The nanobody covered a patch of the SWAHA protein from Sauria where helices meet exposed loops, a surface mixing aromatic and aliphatic side chains with a few charges. Every structure and outcome described here was computed, and none was measured.

Target sequence: MAAVPLEEAEHQWLVMAAGGQWTQQLHGLLLGDASLAARRDFISGFTALHWAAKSGNCDMVTNIIRAAEKGGARVNVDARSHGGYTALHLAAIHDA

Starting nanobody: EVQLVESGGGLVQAGESLRLSCAASGSTSGIEAMGWYRQPPGKQREGVAAITDLDRTYYAESVKGRFAISKANAKNTVYLQMNSLRPEDTAVYYCKVMIGFKLYWGQGTQVTVSS

Backbone model:
Amino acid sequence: MAAVPLEEAEHQWLVMAAGGQWTQQLHGLLLGDASLAARRDFISGFTALHWAAKSGNCDMVTNIIRAAEKGGARVNVDARSHGGYTALHLAAIHDA
Amino acid sequence: EVQLVESGGGLVQAGESLRLSCAASGSTSGIEAMGWYRQPPGKQREGVAAITDLDRTYYAESVKGRFAISKANAKNTVYLQMNSLRPEDTAVYYCKVMIGFKLYWGQGTQVTVSS
Repeated sequence: MAAVPLEEAEHQWLVMAAGGQWTQQLHGLLLGDASLAARRDFISGFTALHWAAKSGNCDMVTNIIRAAEKGGARVNVDARSHGGYTALHLAAIHDA
Repeated sequence: EVQLVESGGGLVQAGESLRLSCAASGSTSGIEAMGWYRQPPGKQREGVAAITDLDRTYYAESVKGRFAISKANAKNTVYLQMNSLRPEDTAVYYCKVMIGFKLYWGQGTQVTVSS
């Protein structure tokens, strides 16, 4: 993999969040920079919360919100992706 | 498995144009979004342009009016038309796609714009 300088944490955060599983590495990245909770993938407009909801991973949803608030950030649960999806829309797709 | 193949990079003079292509192959059913990001030498990776399955487009401010993204659904291919190129556009350009709500990206193609 090519070297990714200053933005390695943001890239790692988005790529790993797309896997839909809460890991110690994701937790560590968010503890290091709570603003990652609001970061969007440029292509899809997804945040980590979108992927957590799509995966049906309630613990990941909770952990993102808690860790972001501990770091002084608030998570916009109504954020819409480029396709217009909120996390709630994606949770409903998961349950189908 | 999804594989992405970028092409169309190269060396050009400032003011000239290039067209990048990225073809997706493998398990490509349900492409939700396609697009490009770039990494200039020694700098952070940045989004460039995106297009959704509803044909909505998004551009980085630095490329608006100069770059145009398009797609050919029958070929599972996204294109980036890069006009009025500047030395600051020099970067490795990466294709990235969302299929089944998973992200995939290519190995990159070099674009070098000389003054």

Numbering runs sequentially along each chain, without an antibody scheme. Edits were always to the binder, and each round was built on and compared with the current lead, initially the starting nanobody.

## Round 1: A50Y, Y58S, Y59I, F101L

The way I see it, A50Y, Y58S and Y59I in CDR2, with F101L in CDR3, were a large predicted loss for binding. A50 had sat against target F42 and I43, Y58 had packed against target H82 and hydrogen-bonded to its backbone, and Y59 had grazed target F42. F101 had rested on target F46, K54 and L90. The variant had no reliable pose, no single edit could be blamed, and the set was dropped.

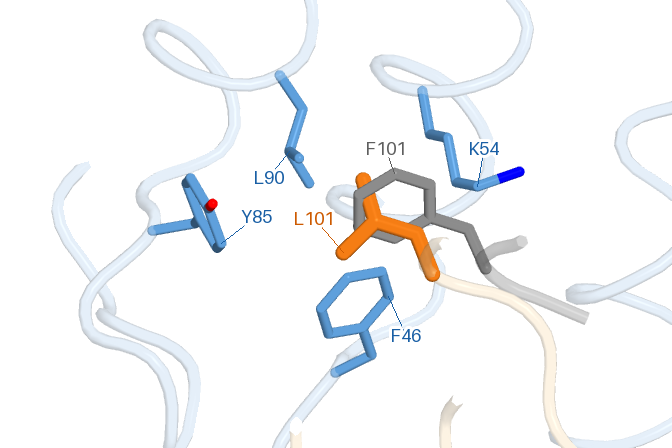
F101L beside target F46, K54, Y85 and L90, with the old side chain gray, the new one orange and target residues blue. Here and below, any dashes link polar atoms that lie close in one sampled model; a bond that most other predictions lack is treated as absent in the text.

## Round 2: Y59M

For the Y59M variant, the predicted strength of binding persisted, about unchanged. Methionine only brushed target F42, as tyrosine had, suggesting that this CDR2 position contributed little. The current lead kept Y59.

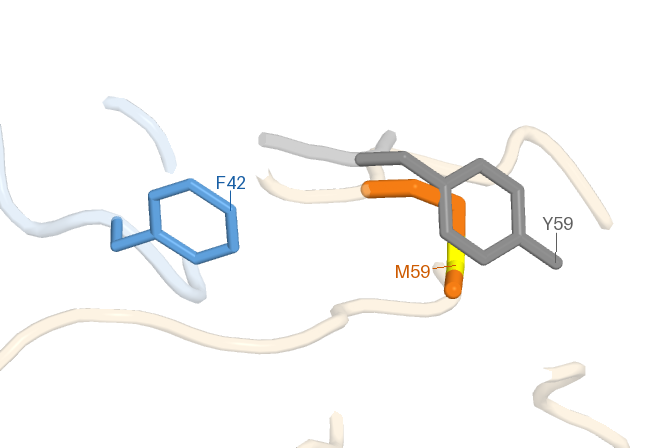
Y59M beside target F42.

## Round 3: A50Q, F101I

With A50Q and F101I made, predicted recognition of the target deteriorated sharply, leaving no dependable pose. Glutamine put a longer, polar group where alanine had met target F42 and I43, while isoleucine removed the ring lying on target F46 and L90. Either could have been responsible, and neither was kept.

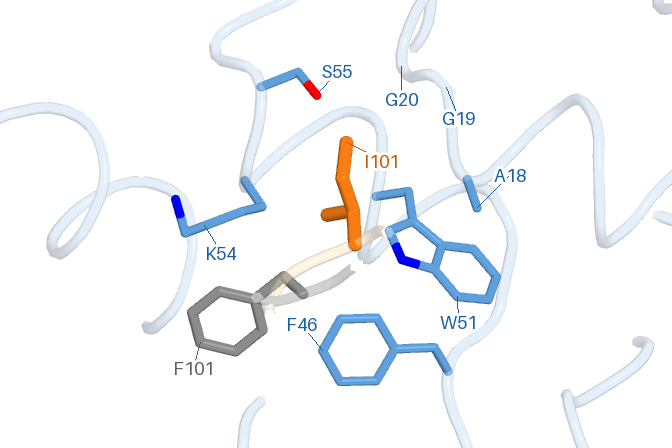
F101I, laid onto the earlier design's pose, near target F46, W51 and K54.

## Round 4: G35S, R56N, Y58W, F101L

As I read it, G35S, R56N, Y58W and F101L were a heavy loss for modelled binding. G35 in CDR1 had only skimmed target I43, and R56 in CDR2 target H82 and G84. The other edits replaced well-packed aromatics, making them likelier causes, though the variant gave no trustworthy pose to check. All were discarded.

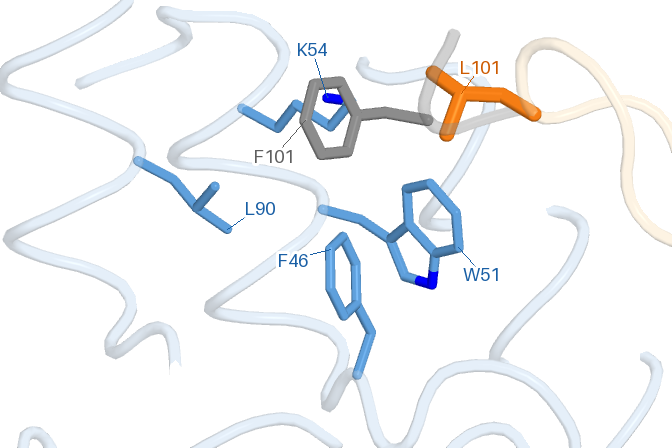
F101L among target F46, W51, K54 and L90.

## Round 5: G35P, T52I

For the G35P and T52I variant, expected binding strength shrank greatly, and docking was uncertain. Proline at position 35, near target I43, may have distorted the binder's strand. Isoleucine removed the hydroxyl of T52, a CDR2 residue that had leaned on target H82. The effects could not be separated, and the current lead stood.

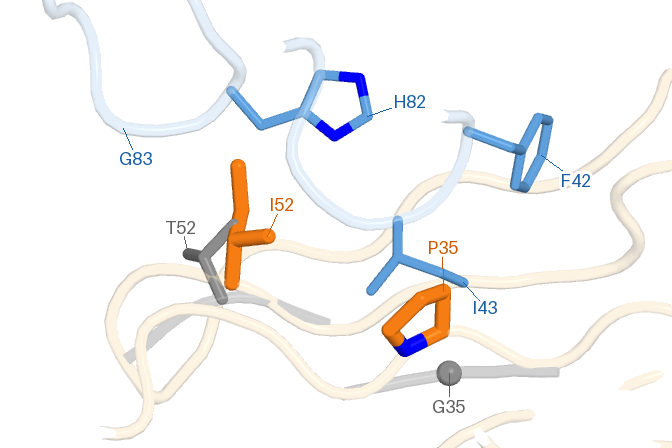
T52I and G35P, laid onto the earlier design's pose, near target F42, I43, H82 and G83.

## Round 6: K96V

With K96V made, predicted recognition improved. At the base of CDR3, lysine had formed a salt bridge with target D41 and packed against target I43, and valine kept only the packing. Elsewhere, F101 gained contact with target Y85, and Y58 lost its hydrogen bond to the target H82 backbone. A compact hydrophobic group may have suited I43 better, since stripping water from a charge can cost more than a salt bridge repays. This became the current lead.

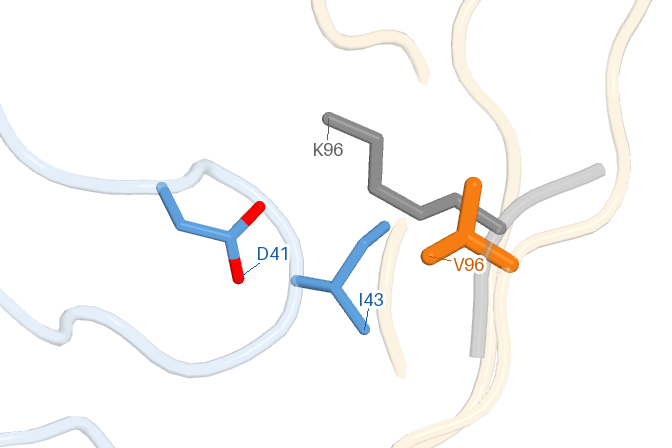
K96V beside target D41 and I43.

## Round 7: F101I

To my eye, F101I was a major predicted loss for binding. Phenylalanine had packed against target F46, K54, Y85 and L90, with a backbone hydrogen bond to target W51, whereas isoleucine yielded no credible pose. Hydrophobicity alone seemed insufficient here, perhaps because a short, branched chain cannot span the patch as a flat ring does. F101 stayed.

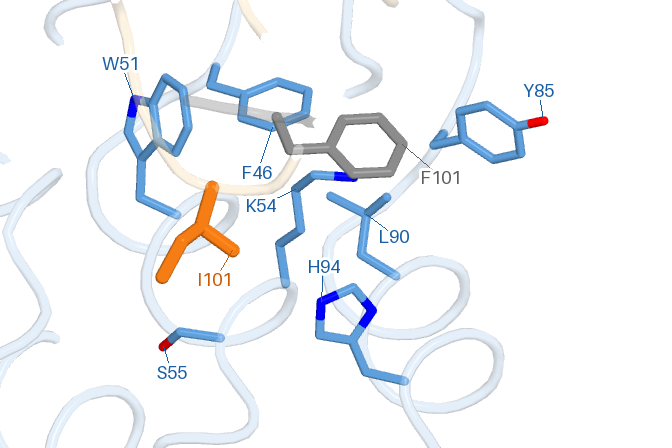
F101I among target F46, W51, K54, Y85 and L90.

## Round 8: R56Y, Y58M

For the R56Y and Y58M variant, computed binding strength fell steeply, with no settled pose. R56 had hardly reached target H82, while Y58 had lain against both target F42 and H82. Trading that ring for a flexible chain was a plausible cause, but the new tyrosine could also have interfered. Both were dropped.

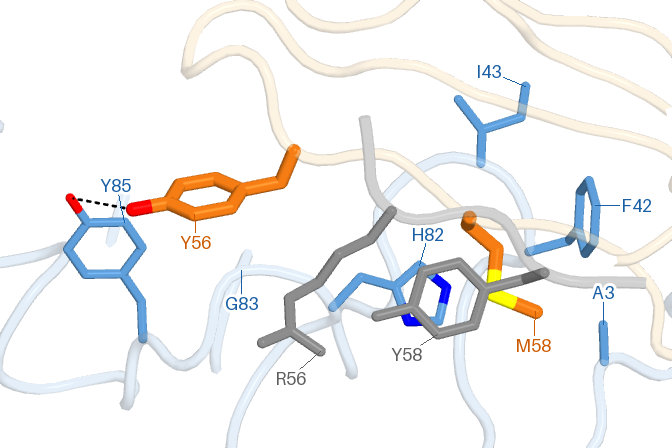
Y58M and R56Y near target F42, I43, H82 and G83.

## Round 9: Y58R, F101Y

With Y58R and F101Y made, modelled recognition deteriorated severely, and the binder could not be placed reliably. Arginine brought a charge to the contact with target F42 and H82, and tyrosine added a hydroxyl to the ring among target F46, Y85 and L90. The pairing left it unclear whether that hydroxyl alone was tolerable. Neither edit was retained.

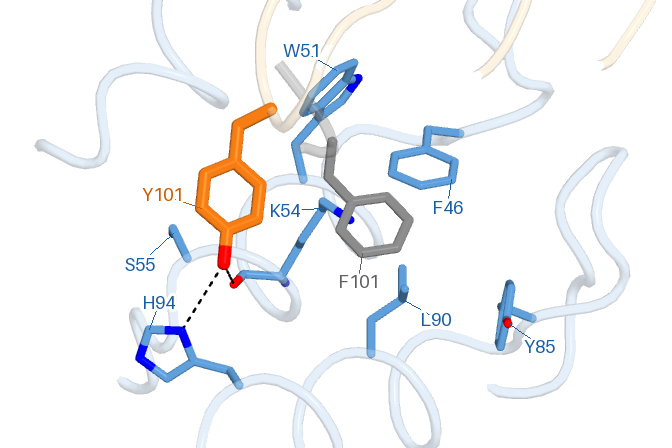
F101Y among target F46, W51, K54, Y85 and L90.

## Round 10: Y59V, G100W, F101E, L103M

In my view, Y59V, G100W, F101E and L103M were a large loss for predicted binding. Y59 and G100 had made only glancing contact, with target F42 and K54 respectively, while L103 had packed against target D41 and W51. Glutamate at 101 put a charge on a largely hydrophobic patch, and tryptophan may have constrained CDR3. No clear pose emerged to distinguish these causes, and the set was discarded.

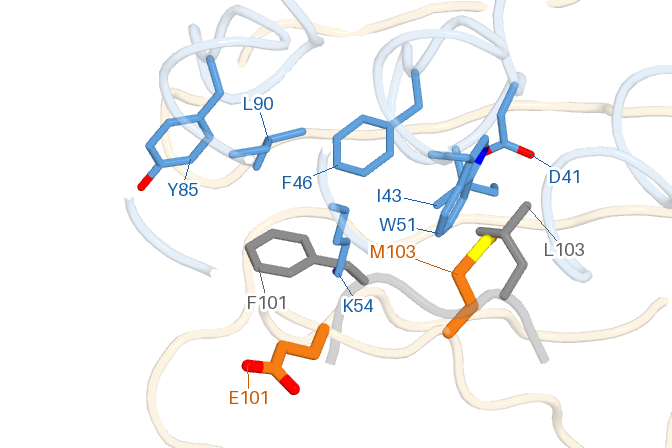
F101E and L103M near target D41, F46, W51, K54 and L90.

## Round 11: L103V

For the L103V variant, predicted binding strength shrank drastically. Leucine in CDR3 had reached target D41 and W51, but valine gave no convincing pose. Being a carbon shorter and branched nearer the backbone, it probably fell short of the tryptophan ring. L103 stayed.

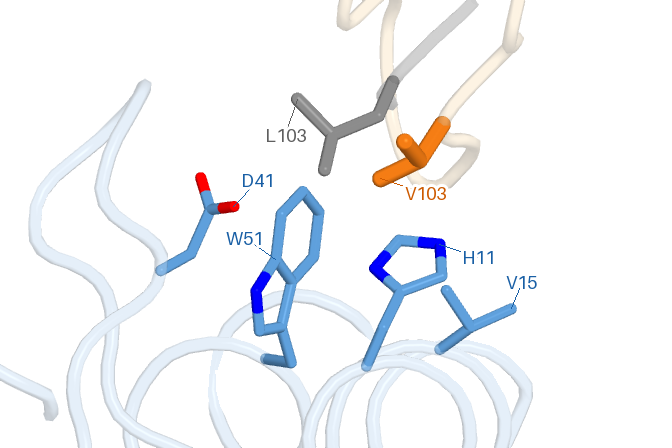
L103V near target H11, V15, D41 and W51.

## Round 12: Y58W

With Y58W made, expected recognition deteriorated sharply. Tyrosine had fitted against target F42 and H82, while tryptophan left the pose unresolved. Aromatic character was apparently not enough, and the larger ring system may have been the wrong shape. Y58 stayed.

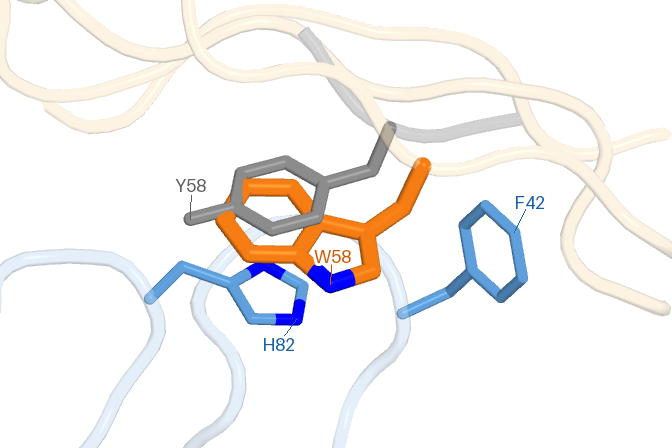
Y58W beside target F42 and H82.

## Round 13: G35H, A50P, Y58L, Y59N

As I see it, G35H, A50P, Y58L and Y59N were a steep loss for computed binding. All four positions had faced target F42 or I43. Histidine added bulk, proline restricted the backbone, leucine removed a ring and asparagine altered a marginal contact. Without a reliable pose the cause remained open, and none was kept.

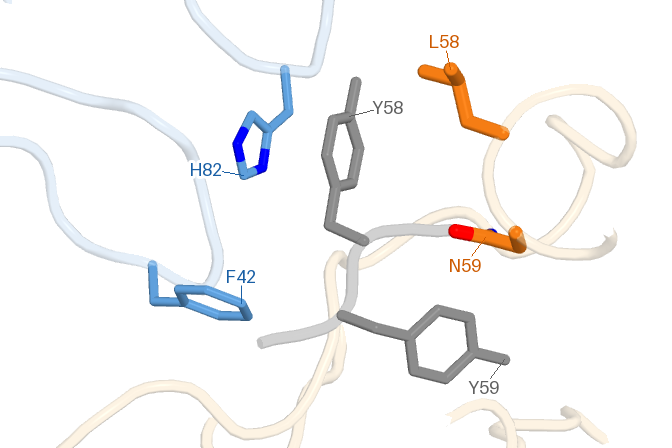
Y58L and Y59N, laid onto the earlier design's pose, near target F42 and H82.

## Round 14: Y58L, F101M

For the Y58L and F101M variant, modelled binding strength dropped a long way, and no firm pose remained. Both replacements were hydrophobic, but flat rings had been lost against target F42 and H82 and against target F46, Y85 and L90. Shape probably mattered at one or both sites. The current lead stood.

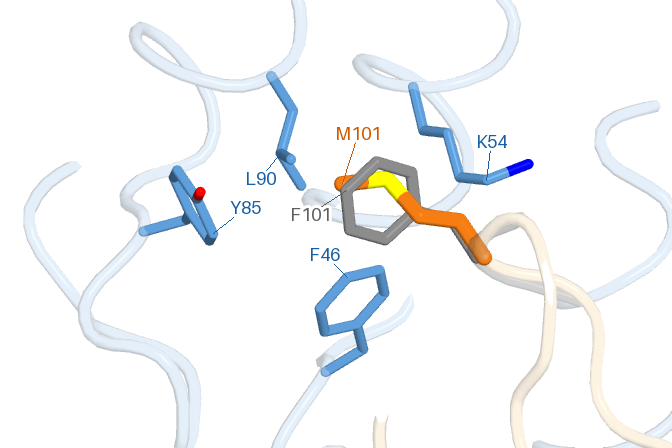
F101M among target F46, K54, Y85 and L90.

## Round 15: Y58I, F101I

With Y58I and F101I made, predicted recognition deteriorated greatly. The same two aromatic contacts were replaced, and the binder had no dependable placement. F101I alone had produced such a result in round 7, so little could be learned about isoleucine at 58. Both were dropped.

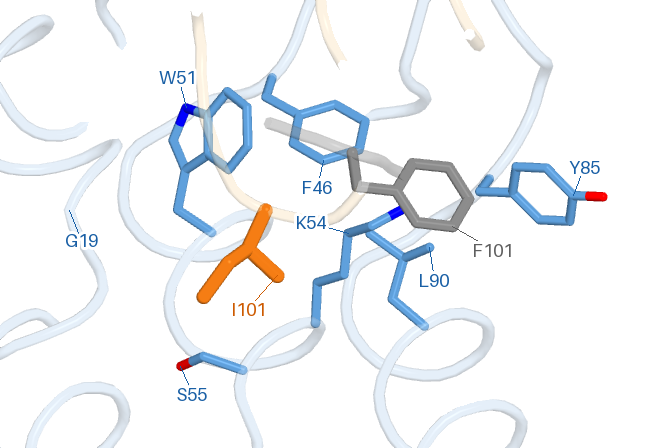
F101I near target F46, W51, K54, Y85 and L90.

## Round 16: A33T, Y58D

By my reading, A33T and Y58D were a large predicted loss for binding. A33 in CDR1 had touched target I43, and threonine added branching there. Aspartate put a short, charged group where a ring had met target F42 and H82. That seemed the likelier cause, though it was not isolated and the pose was uncertain. Neither was kept.

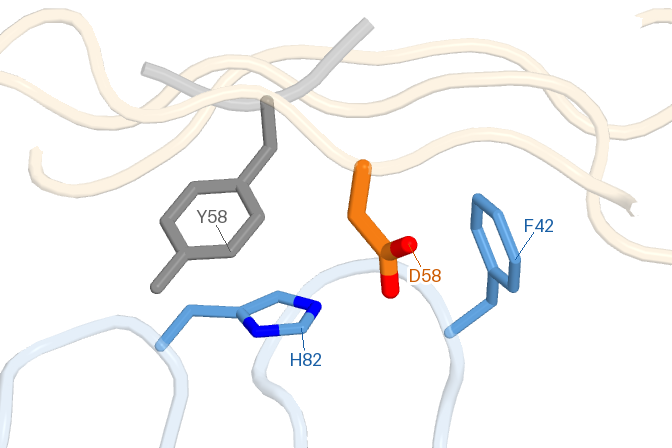
Y58D beside target F42 and H82.

## Round 17: A33E, K102E

For the A33E and K102E variant, predicted binding strength grew. E33 kept alanine's contact with target I43, reached target S44 and H82, and hydrogen-bonded to the target G83 backbone. In CDR3, K102 had made no lasting contact, whereas E102 formed a salt bridge with target K54, possibly also relieving repulsion between lysines.

Meanwhile, framework Q44 shifted from target E7 to H11, F101 lost its backbone hydrogen bond to target W51, and L103 left target D41. Either glutamate could have driven the gain, and both entered the current lead.

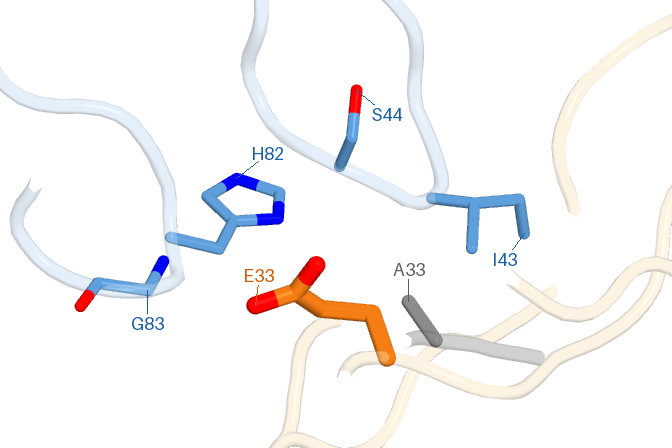
A33E near target I43, S44, H82 and G83.

## Round 18: E32Q, L54G, Y59I, M98F

With E32Q, L54G, Y59I and M98F made, predicted recognition improved. In CDR3, F98 covered target S44, F46 and W51 as methionine had, and its rigid ring may have suited those aromatics better. Q32 in CDR1 grazed target Y85, where glutamate had made no steady contact. In CDR2, position 54 stayed clear of the target and position 59 still only brushed target F42.

Elsewhere, A60 gained contact with target F42, L103 reached target I43, and F101 formed a backbone hydrogen bond with target K54, while E33 left target S44. No edit could be credited alone, and all four were carried forward.

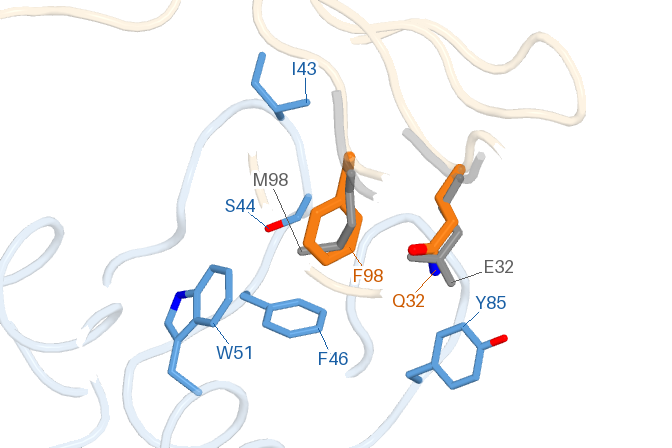
M98F and E32Q near target I43, S44, F46, W51 and Y85.

## The final design

The round 18 design was the best overall, carrying E32Q, A33E, L54G, Y59I, K96V, M98F and K102E. Its predicted binding was far better than the starting nanobody's, although confidence in the modelled interface was only moderate.

Final nanobody: EVQLVESGGGLVQAGESLRLSCAASGSTSGIQEMGWYRQPPGKQREGVAAITDGDRTYIAESVKGRFAISKANAKNTVYLQMNSLRPEDTAVYYCVVFIGFELYWGQGTQVTVSS

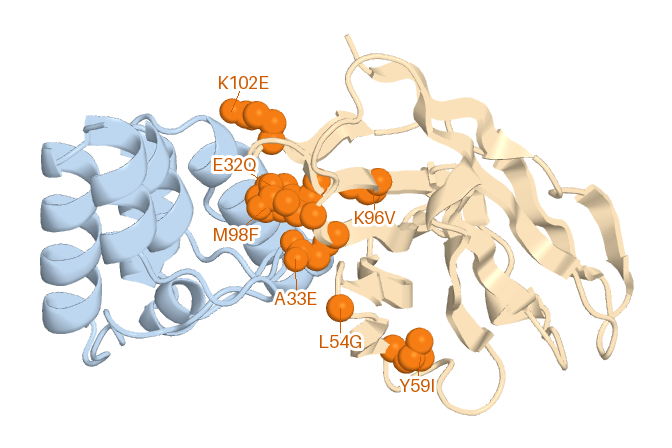
The whole final complex, with the target pale blue, the binder pale orange and side chains differing from the start as orange spheres.

## What this target wants

The predictions favored close, mostly hydrophobic packing around target F42 and I43, supplied by binder A50, Y58, A60 and V96, with valine preferred to lysine at 96. Unedited framework residues also took part: Y37 packed there and hydrogen-bonded to target D41 and the F42 backbone, while Q44 and R45 rested on target H11.

They also favored phenylalanine at 101 against target K54, Y85, L90 and I93, leucine at 103 against target I43 and W51, and tyrosine at 58 against target F42 and H82. Phenylalanine at 98 beside target F46 and W51, and glutamates at 33 and 102 facing the target G83 backbone and K54, belonged to favored combinations but were never tested singly. Position 59 appeared permissive.

The clearest things to avoid were F101I, L103V and Y58W, each enough alone for a large predicted loss. Every other replacement of Y58 or F101, and every edit at G35 or A50, also fared badly, though only in combination. Overall, the predictions favored preserving the shape of the main hydrophobic contacts and placing charges where they met a polar partner.